# Editing a minibinder against an RCK C-terminal domain-containing protein

The target is an RCK C-terminal domain-containing protein from Actinomycetota.

Target sequence: MPVVRETKLPGVGVRHDFTTEEGRDVGVLVYRDGRREIVAYNTDDPDACTTMVTLTSNDTQTMSELLGTSQVTESVGAVLHEIEGLGIEWLTVHTGSPAISTSIGDGAYRTRTGSSIVAVVRDDSTIPAPGPEFVFEEDDVIVAVGTLEGLAALHDLLAAS

Starting binder sequence: RSRKERLLKKLIRVLQYLRRNFNEETKKKGKEFLEDIEEEIEEAAEEVDDEEDEEIYEIIKILYRIIRKILSQ

The two are predicted to dock like this:
Amino acid sequence: MPVVRETKLPGVGVRHDFTTEEGRDVGVLVYRDGRREIVAYNTDDPDACTTMVTLTSNDTQTMSELLGTSQVTESVGAVLHEIEGLGIEWLTVHTGSPAISTSIGDGAYRTRTGSSIVAVVRDDSTIPAPGPEFVFEEDDVIVAVGTLEGLAALHDLLAAS
Amino acid sequence: RSRKERLLKKLIRVLQYLRRNFNEETKKKGKEFLEDIEEEIEEAAEEVDDEEDEEIYEIIKILYRIIRKILSQ
């Protein structure tokens, strides 16, 4: 198995590189906004790389399905099919989210989605079972439990511009 | 309340651990951790005093079942 190298690119994202068994160098640049670029390296000019394609978040999902799923990234997701329709997600409150400055009680997320917010990760601290008075801030990571449909609905409520 | 919140935090940490790196070593450590807290989960059932405690306990049970299913993979 080739070694995957990780290169952090401040202000841009993270690039992961490896050499295929056929000897080709391939990289994936993961942007902060979730877009990915697949890059190839020129064997004639090792200092040059070329963007082969840019993938939106939706394109990345499609590509992942076509190529197979990374066991590390999707271990929890693979269990969803075997647990009575329930799963767990870590959902980030991004810039522009309508959840920012809204309390859990006012957002009524459980009633609207059927999903339960079980914790919030903020500034490397985990806040378990936040009450209805808890107010979300940008970059909070919401840990939620629900059905696949309910978690998708919660994601949509958090993701508006 | 504080005991159930601590237990919930422990369960979430186990899930985060398994999510980051899923292999035979982490599965073994996950099983050991789950065994260590199994009695706490059973005791929490006996301490449910109101509707808020019931909701937290139901979440604890769901997370426990999710972790057990993950570890049986």
């Amino acid at each position: 198995m080739p070694v995957v190298r990780e290169t952090k690119l401040p202000g841009v994202g993270v690039r992961h590189d490896f050499t295929t068994e056929e000897g080709r160098d391939v990289g994936v640049l993961v942007y902060r906004d979730g877009r990915r670029e697949i890059v190839a390296y020129n064997t004639d000019d090792p200092d040059a790389c070329t963007t082969m394609v840019t993938l939106t978040s939706n394109d990345t999902q499609t590509m992942s399905e076509l190529l197979g799923t990374s066991q590390v990234t999707e271990s929890v997701g693979a269990v969803l099919h075997e647990i009575e329709g329930l799963g767990i997600e870590w959902l980030t409150v991004h810039t522009g989210s309508p959840a920012i400055s809204t309390s859990i009680g006012d957002g009524a997320y459980r009633t609207r989605t059927g999903s339960s917010i079980v914790a919030v990760v903020r500034d490397d601290s985990t806040i378990p079972a936040p009450g209805p008075e808890f107010v979300f801030e940008e970059d909070d990571v919401i840990v939620a439990v629900g059905t696949l449909e309910g978690l998708a609905a919660l994601h949509d409520l958090l993701a508006a511009s | 309340r504080s005991r159930k919140e601590r237990l919930l935090k422990k369960l979430i940490r186990v899930l985060q651990y398994l999510r980051r790196n899923f292999n035979e070593e982490t599965k073994k450590k996950g099983k050991e951790f789950l065994e260590d807290i199994e009695e706490e989960i059973e005791e929490a059932a006996e301490e449910v005093d109101d509707e808020e405690d019931e909701e937290i306990y139901e979440i604890i049970k769901i997370l426990y079942r999710i972790i057990r299913k993950i570890l049986s993979q």

Every structure and binding outcome here is a computed prediction, and none comes from a laboratory measurement.

1. What do p.Gln16Leu in the binder's first helix and p.Arg65Met in its third do? The variant ranks lower than the template, meaning the best design so far, here the starting binder. Both edits replace a polar side chain with a hydrophobic one. Neither design has a reliable placement on the target, so no contact can explain the drop, and the edits are discarded.

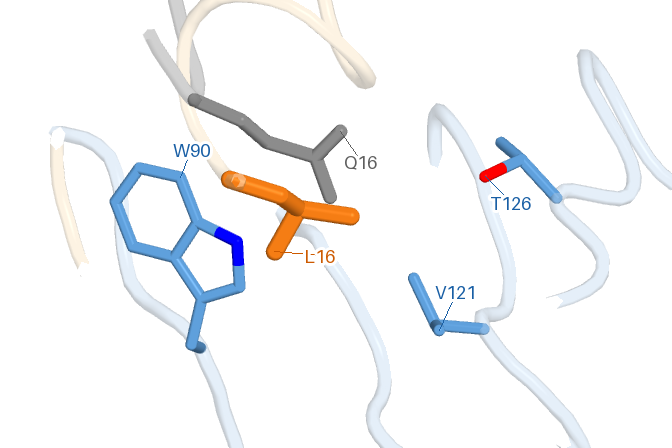
The p.Gln16Leu edit near target Trp90, Val121 and Thr126, with the old side chain in gray, the new one in orange and target residues in blue. Each close-up shows one of several predicted models, with close polar atoms joined by dashes; some don't hold up in repeat predictions, and the text doesn't count them.

2. Does p.Arg1Met, at the binder's N-terminal tip, make a difference? Predicted binding is essentially unchanged. The edit removes a positive side chain ahead of the first helix, but the binder's position is uncertain either way. The template keeps Arg1.

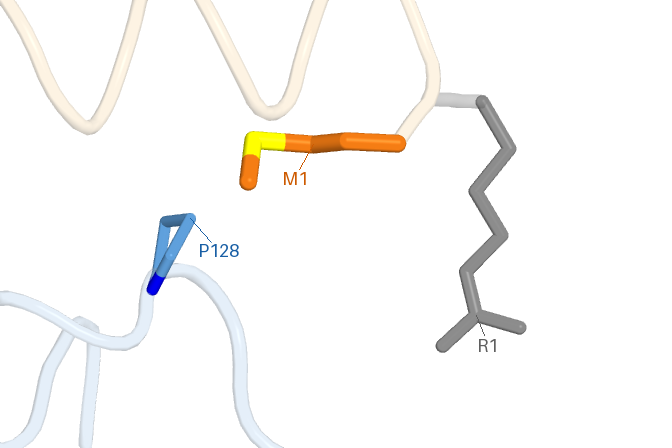
The p.Arg1Met edit near target Pro128, with the old binder overlaid on the new pose.

3. How does the binder fare with p.Glu5Asp and p.Lys69Gly? It is level with the template by the score. One edit shortens an acid in the first helix, and the other removes a side chain from the third, where glycine would usually cost stability. No trustworthy interface emerges, and neither edit is kept.

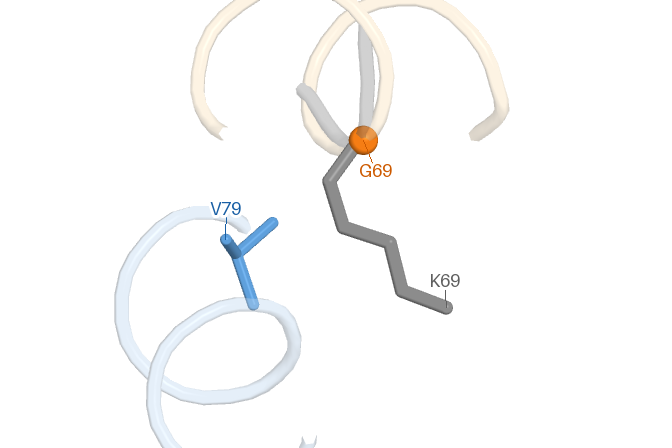
The p.Lys69Gly edit near target Val79, with the old binder superimposed on the new pose.

4. What happens with p.Leu8Phe and p.Lys9Arg, neighbors in the first helix? This variant is a poorer predicted binder. The edits preserve hydrophobic character and positive charge, respectively, while adding bulk. With the binding mode still unresolved, the cause is unclear, and the template stands.

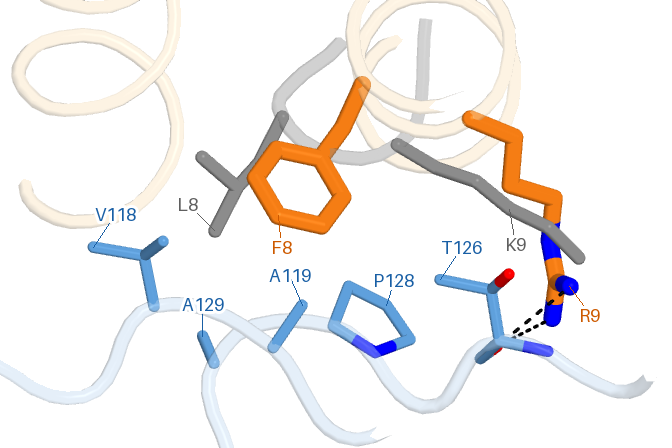
The p.Leu8Phe and p.Lys9Arg edits with target Val118, Ala119, Thr126, Pro128 and Ala129.

5. What about p.Arg19Ala and p.Arg20Lys, at the far end of that helix? Together they are computed to be unfavorable. Binder position 19 loses its charge and most of its reach, while position 20 stays positive. There is no dependable pose to show which change matters, and both arginines remain.

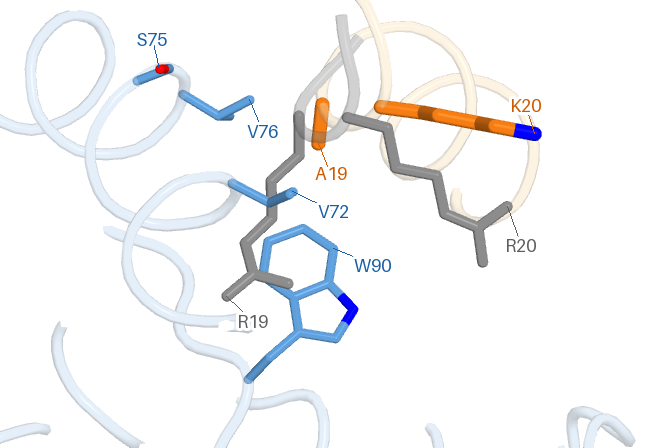
The p.Arg19Ala and p.Arg20Lys edits with target Val72, Ser75, Val76 and Trp90.

6. Do p.Ile59Thr and p.Ile70Leu in the third helix change the picture? The design ranks about where the template does. Threonine brings a small polar group to binder position 59, and leucine merely reshapes the hydrocarbon at 70. The binder still finds no definite site, so the edits are set aside.

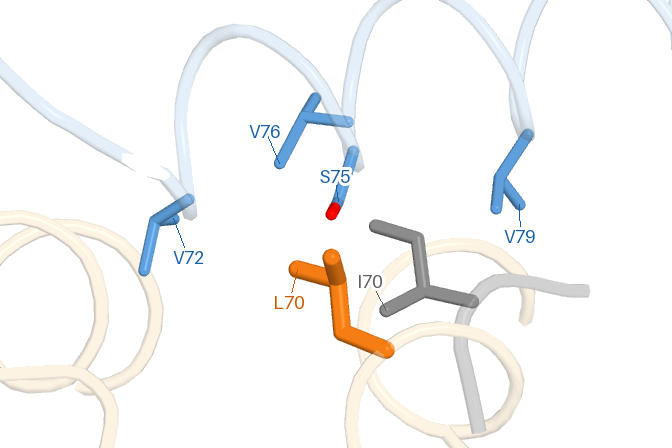
The p.Ile70Leu edit beside target Val72, Ser75, Val76 and Val79.

7. How do two aromatics in the first helix, p.Glu5Trp and p.Gln16Phe, perform? They are predicted to impair binding. Large rings can bury a lot of surface when they meet a matching pocket, but the model settles on no such fit here. Both are dropped.

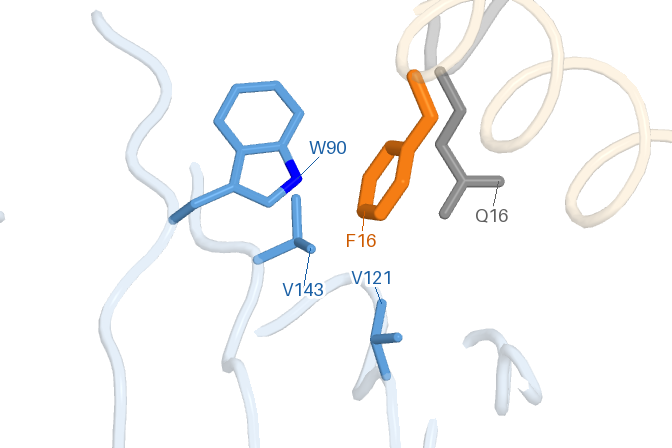
The p.Gln16Phe edit near target Trp90, Val121 and Val143.

8. And if p.Glu5Trp is paired with p.Lys69Asn in the third helix? The result is inferior by the score, and the template is unchanged. Both variants carrying binder Trp5 have now lost ground, but each has a second edit and neither docks convincingly, so the tryptophan cannot be singled out.

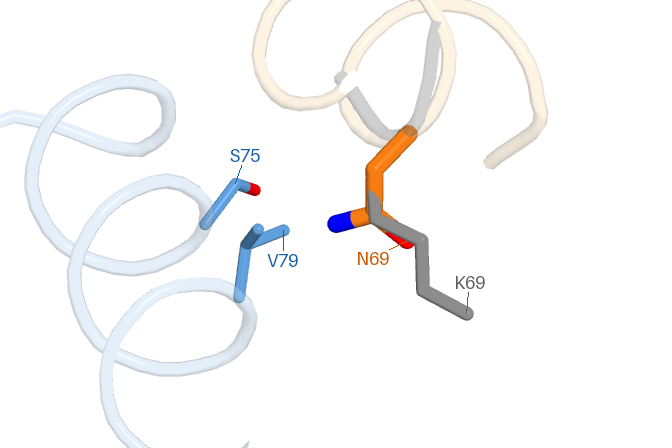
The p.Lys69Asn edit near target Ser75 and Val79, with the old binder overlaid on the new pose.

9. What comes of p.Ile12Phe and p.Gln16Arg, one turn apart in the first helix? The pair ranks lower and is not kept. It adds a ring and a long positive side chain to the same face of the binder. Once again, the pose is too uncertain for contacts to supply a reason.

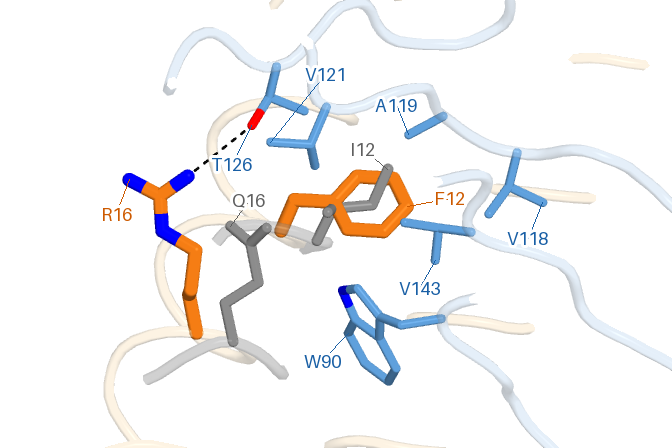
The p.Ile12Phe and p.Gln16Arg edits with target residues including Trp90, Val118, Thr126 and Val143.

10. What is the effect of p.Glu52Phe and p.Ile59Asn in the third helix? The variant is a far better predicted binder and becomes the template. A well-defined pose appears for the first time. Binder Phe52 lies against the target's loop residues Ala129 and Gly131, whose small size plausibly lets a flat ring come close. Binder Asn59 hydrogen-bonds to Ser116 and rests on Val118 in a target strand, and isoleucine's side chain could not make that bond. The edits arrive together, so the gain belongs to the pair.

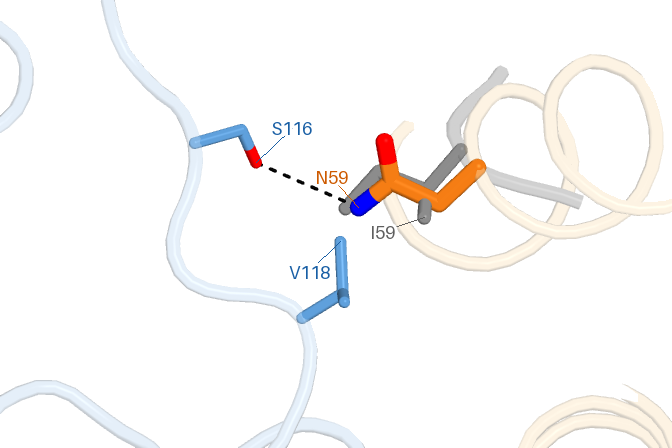
The p.Ile59Asn edit with target Ser116 and Val118.

11. How does p.Ile66Lys, farther along the third helix, turn out? It is predicted to improve binding and is carried forward. The old isoleucine sat against target Leu80 and Ile83. The lysine packs against target Val79 and Ile88, hydrogen-bonds to the backbone of Val79 and Leu86, and forms a salt bridge with Glu82. This site seems to suit a hydrocarbon stem with a positive tip that can reach carbonyl oxygens and an acid. Elsewhere, binder Arg19, Glu55 and Ile62 gain contacts with target Leu80, Ser116 and Val145, respectively. Binder Arg65 loses its salt bridge to target Glu84, and binder Lys69 leaves target Ile83.

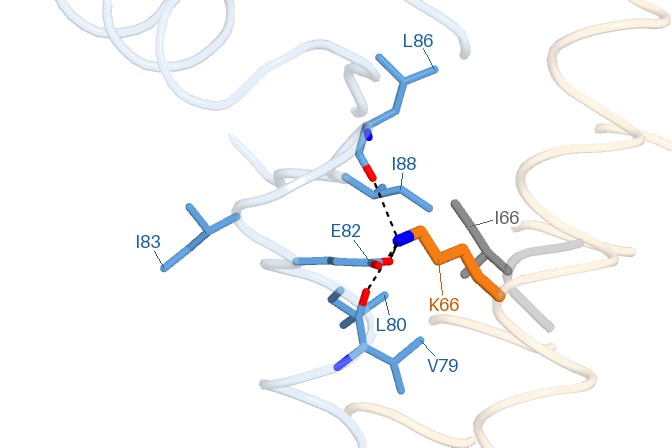
The p.Ile66Lys edit among target Val79, Leu80, Glu82, Ile83, Leu86 and Ile88.

12. What does p.Phe22Arg do in the loop after the first helix? This edit is computed to be unfavorable, so Phe22 stays. The ring covered Val72 and Val76 on a target helix, whereas the arginine makes no lasting contact. Valines offer a charged group nothing to pair with, which probably accounts for the loss. The effect also spreads: binder Arg19 comes away from target Leu80, and binder Lys66 and Lys69 stop packing against target Val79.

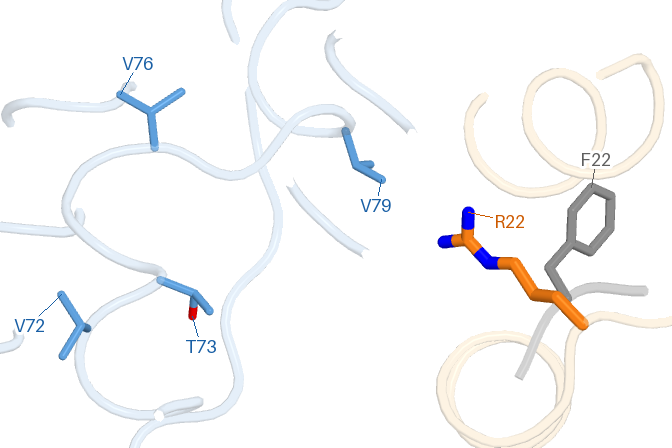
The p.Phe22Arg edit with target Val72, Thr73, Val76 and Val79.

13. What follows from p.Glu39Arg in the second helix together with p.Lys66Ile? The design is inferior by the score, and the template is retained. Binder position 39 has no stable target contact with either charge. The restored Ile66 only grazes target Val79, Ile83, Gly87 and Ile88, without the lysine's hydrogen bonds or salt bridge. The binder shifts, and its Arg19, Phe22 and Glu55 lose their respective contacts with target Leu80, Val76 and Ser116. Given step 11, losing the lysine is the likelier cause, though an indirect effect of Arg39 is possible.

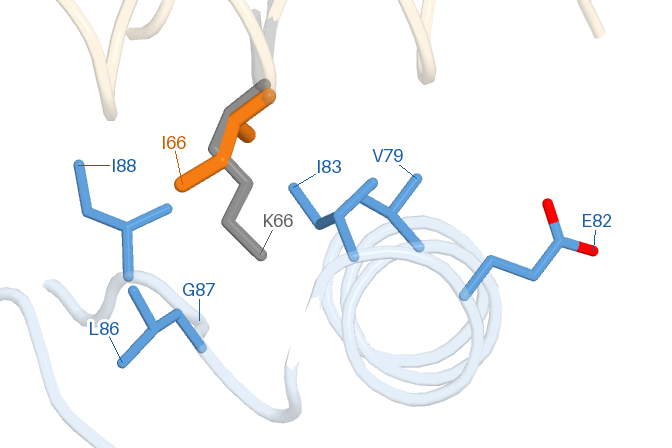
The p.Lys66Ile edit with target residues including Val79, Glu82, Ile83 and Ile88.

14. How about swapping residue types with p.Leu15Phe in the first helix and p.Phe52Leu in the third? The variant ranks far lower and is discarded. Binder Leu15 packed against target Trp90, and the phenylalanine also reaches Leu80 and Ile88. Binder Phe52 only brushed target Ala129 in this template, and leucine has no consistent contact there. Binder Leu8 and Arg19 lose their packing on target Val118 and Leu80, and binder Lys66 loses its hydrogen bond to the Val79 backbone. The larger residue at 15 may disturb the fit, or the ring at 52 may matter more than its light contact suggests. This step cannot separate the two.

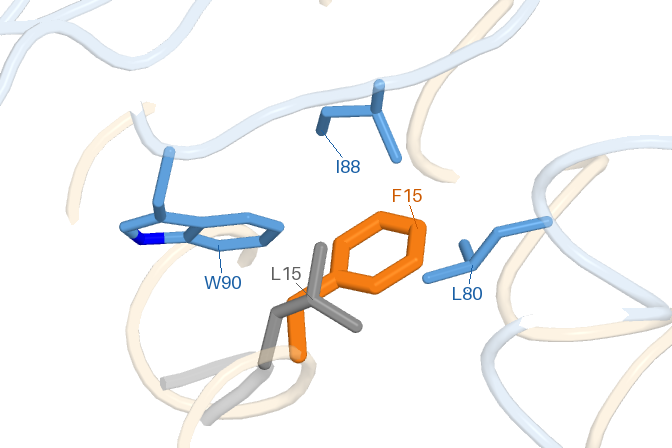
The p.Leu15Phe edit with target Leu80, Ile88 and Trp90.

15. Where do p.Leu8Thr and p.Gln16Glu, both in the first helix, leave the design? It is superior by the score and becomes the template. Binder Leu8 touched target Val118, Pro128 and Ala129, while the smaller threonine touches only Pro128. Binder Glu16 keeps glutamine's packing and hydrogen bond with target Trp90, and its carboxylate may be a stronger acceptor for the indole NH. Binder Ile12 now reaches target Val143 and binder Leu15 reaches target Ile88, although binder Leu63 leaves Ile88. The helix may be seating more comfortably, but neither edit can take the credit alone.

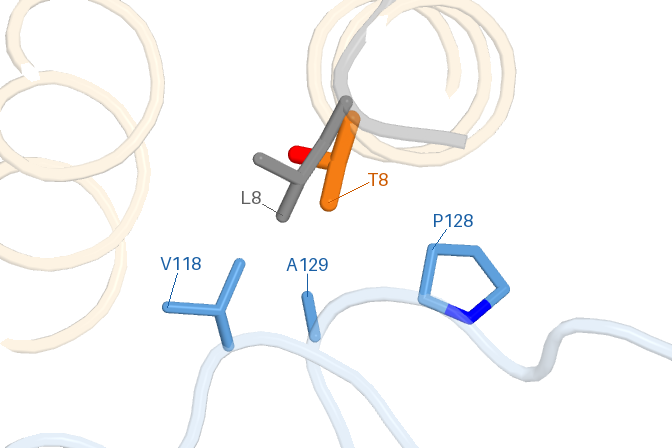
The p.Leu8Thr edit with target Val118, Pro128 and Ala129.

16. What do p.Arg13Leu in the first helix and p.Ile62Thr in the third bring? The pair is computed to be about neutral and is not adopted. Binder position 13 just skims target Thr126 with either side chain. Binder Thr62 packs against target Leu86 and Val145 as isoleucine did, perhaps because both are branched at the beta carbon. Binder Glu55 gains packing against target Ser116, with no clear benefit overall.

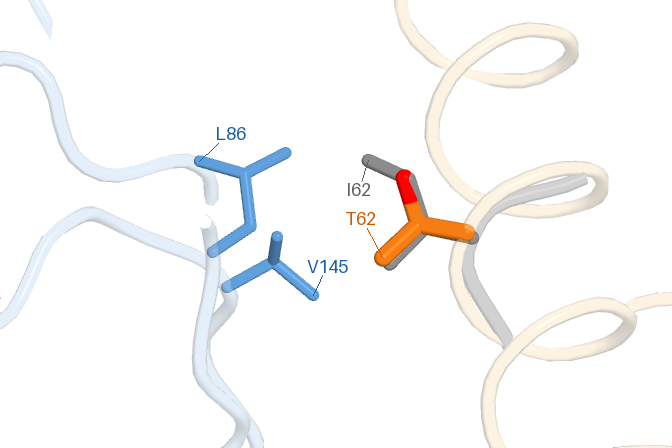
The p.Ile62Thr edit with target Leu86 and Val145.

The best design is the template from step 15, carrying p.Leu8Thr, p.Gln16Glu, p.Glu52Phe, p.Ile59Asn and p.Ile66Lys. It ranks far higher than the starting binder, and its interface is predicted with confidence.

Final binder sequence: RSRKERLTKKLIRVLEYLRRNFNEETKKKGKEFLEDIEEEIEEAAEEVDDEFDEEIYENIKILYRKIRKILSQ

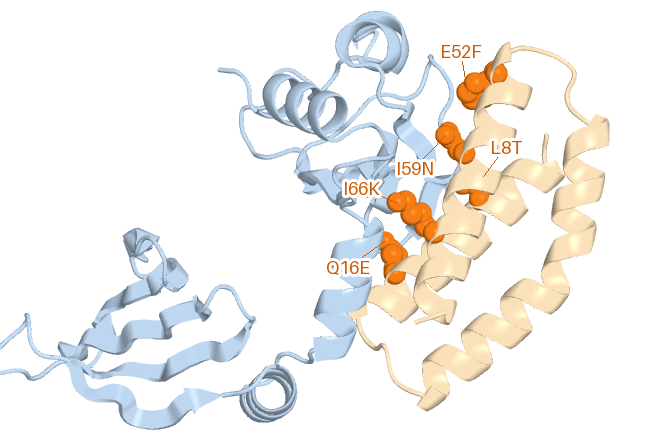
The whole final complex, with the target in pale blue, the binder in pale orange and side chains that differ from the start as orange spheres.

For this target, the predictions favor a binder whose first and third helices cover a largely hydrophobic surface and meet its polar groups with matching partners. The best-supported choices, each tested by a single edit, are lysine at binder position 66, for target Glu82 and the Val79 and Leu86 backbone, and a hydrophobic ring at 22, for target Val72 and Val76.

Two further choices are favored as pairs. One is phenylalanine at 52, against target Gly131, with asparagine at 59 to hydrogen-bond to target Ser116. The other is a small threonine at 8, on target Pro128, with glutamate at 16 to hydrogen-bond to target Trp90.

Around these, the model places binder Ile12 on target Thr126 and Val143, binder Leu15 on target Leu80, Ile88 and Trp90, and binder Ile70 on target Val76 and Val79. Binder Arg19 packs against target Leu80 and Trp90, while binder Glu55 and Lys69 form salt bridges with target Arg110 and Glu82, respectively. Position 62 appears to accept either isoleucine or threonine against target Leu86 and Val145.

The predictions argue against arginine at 22, isoleucine at 66 and, most strongly, phenylalanine at 15 combined with leucine at 52. Leucine, phenylalanine and arginine at 16 also appear only in lower-ranking designs, though always alongside another edit and without a reliable pose.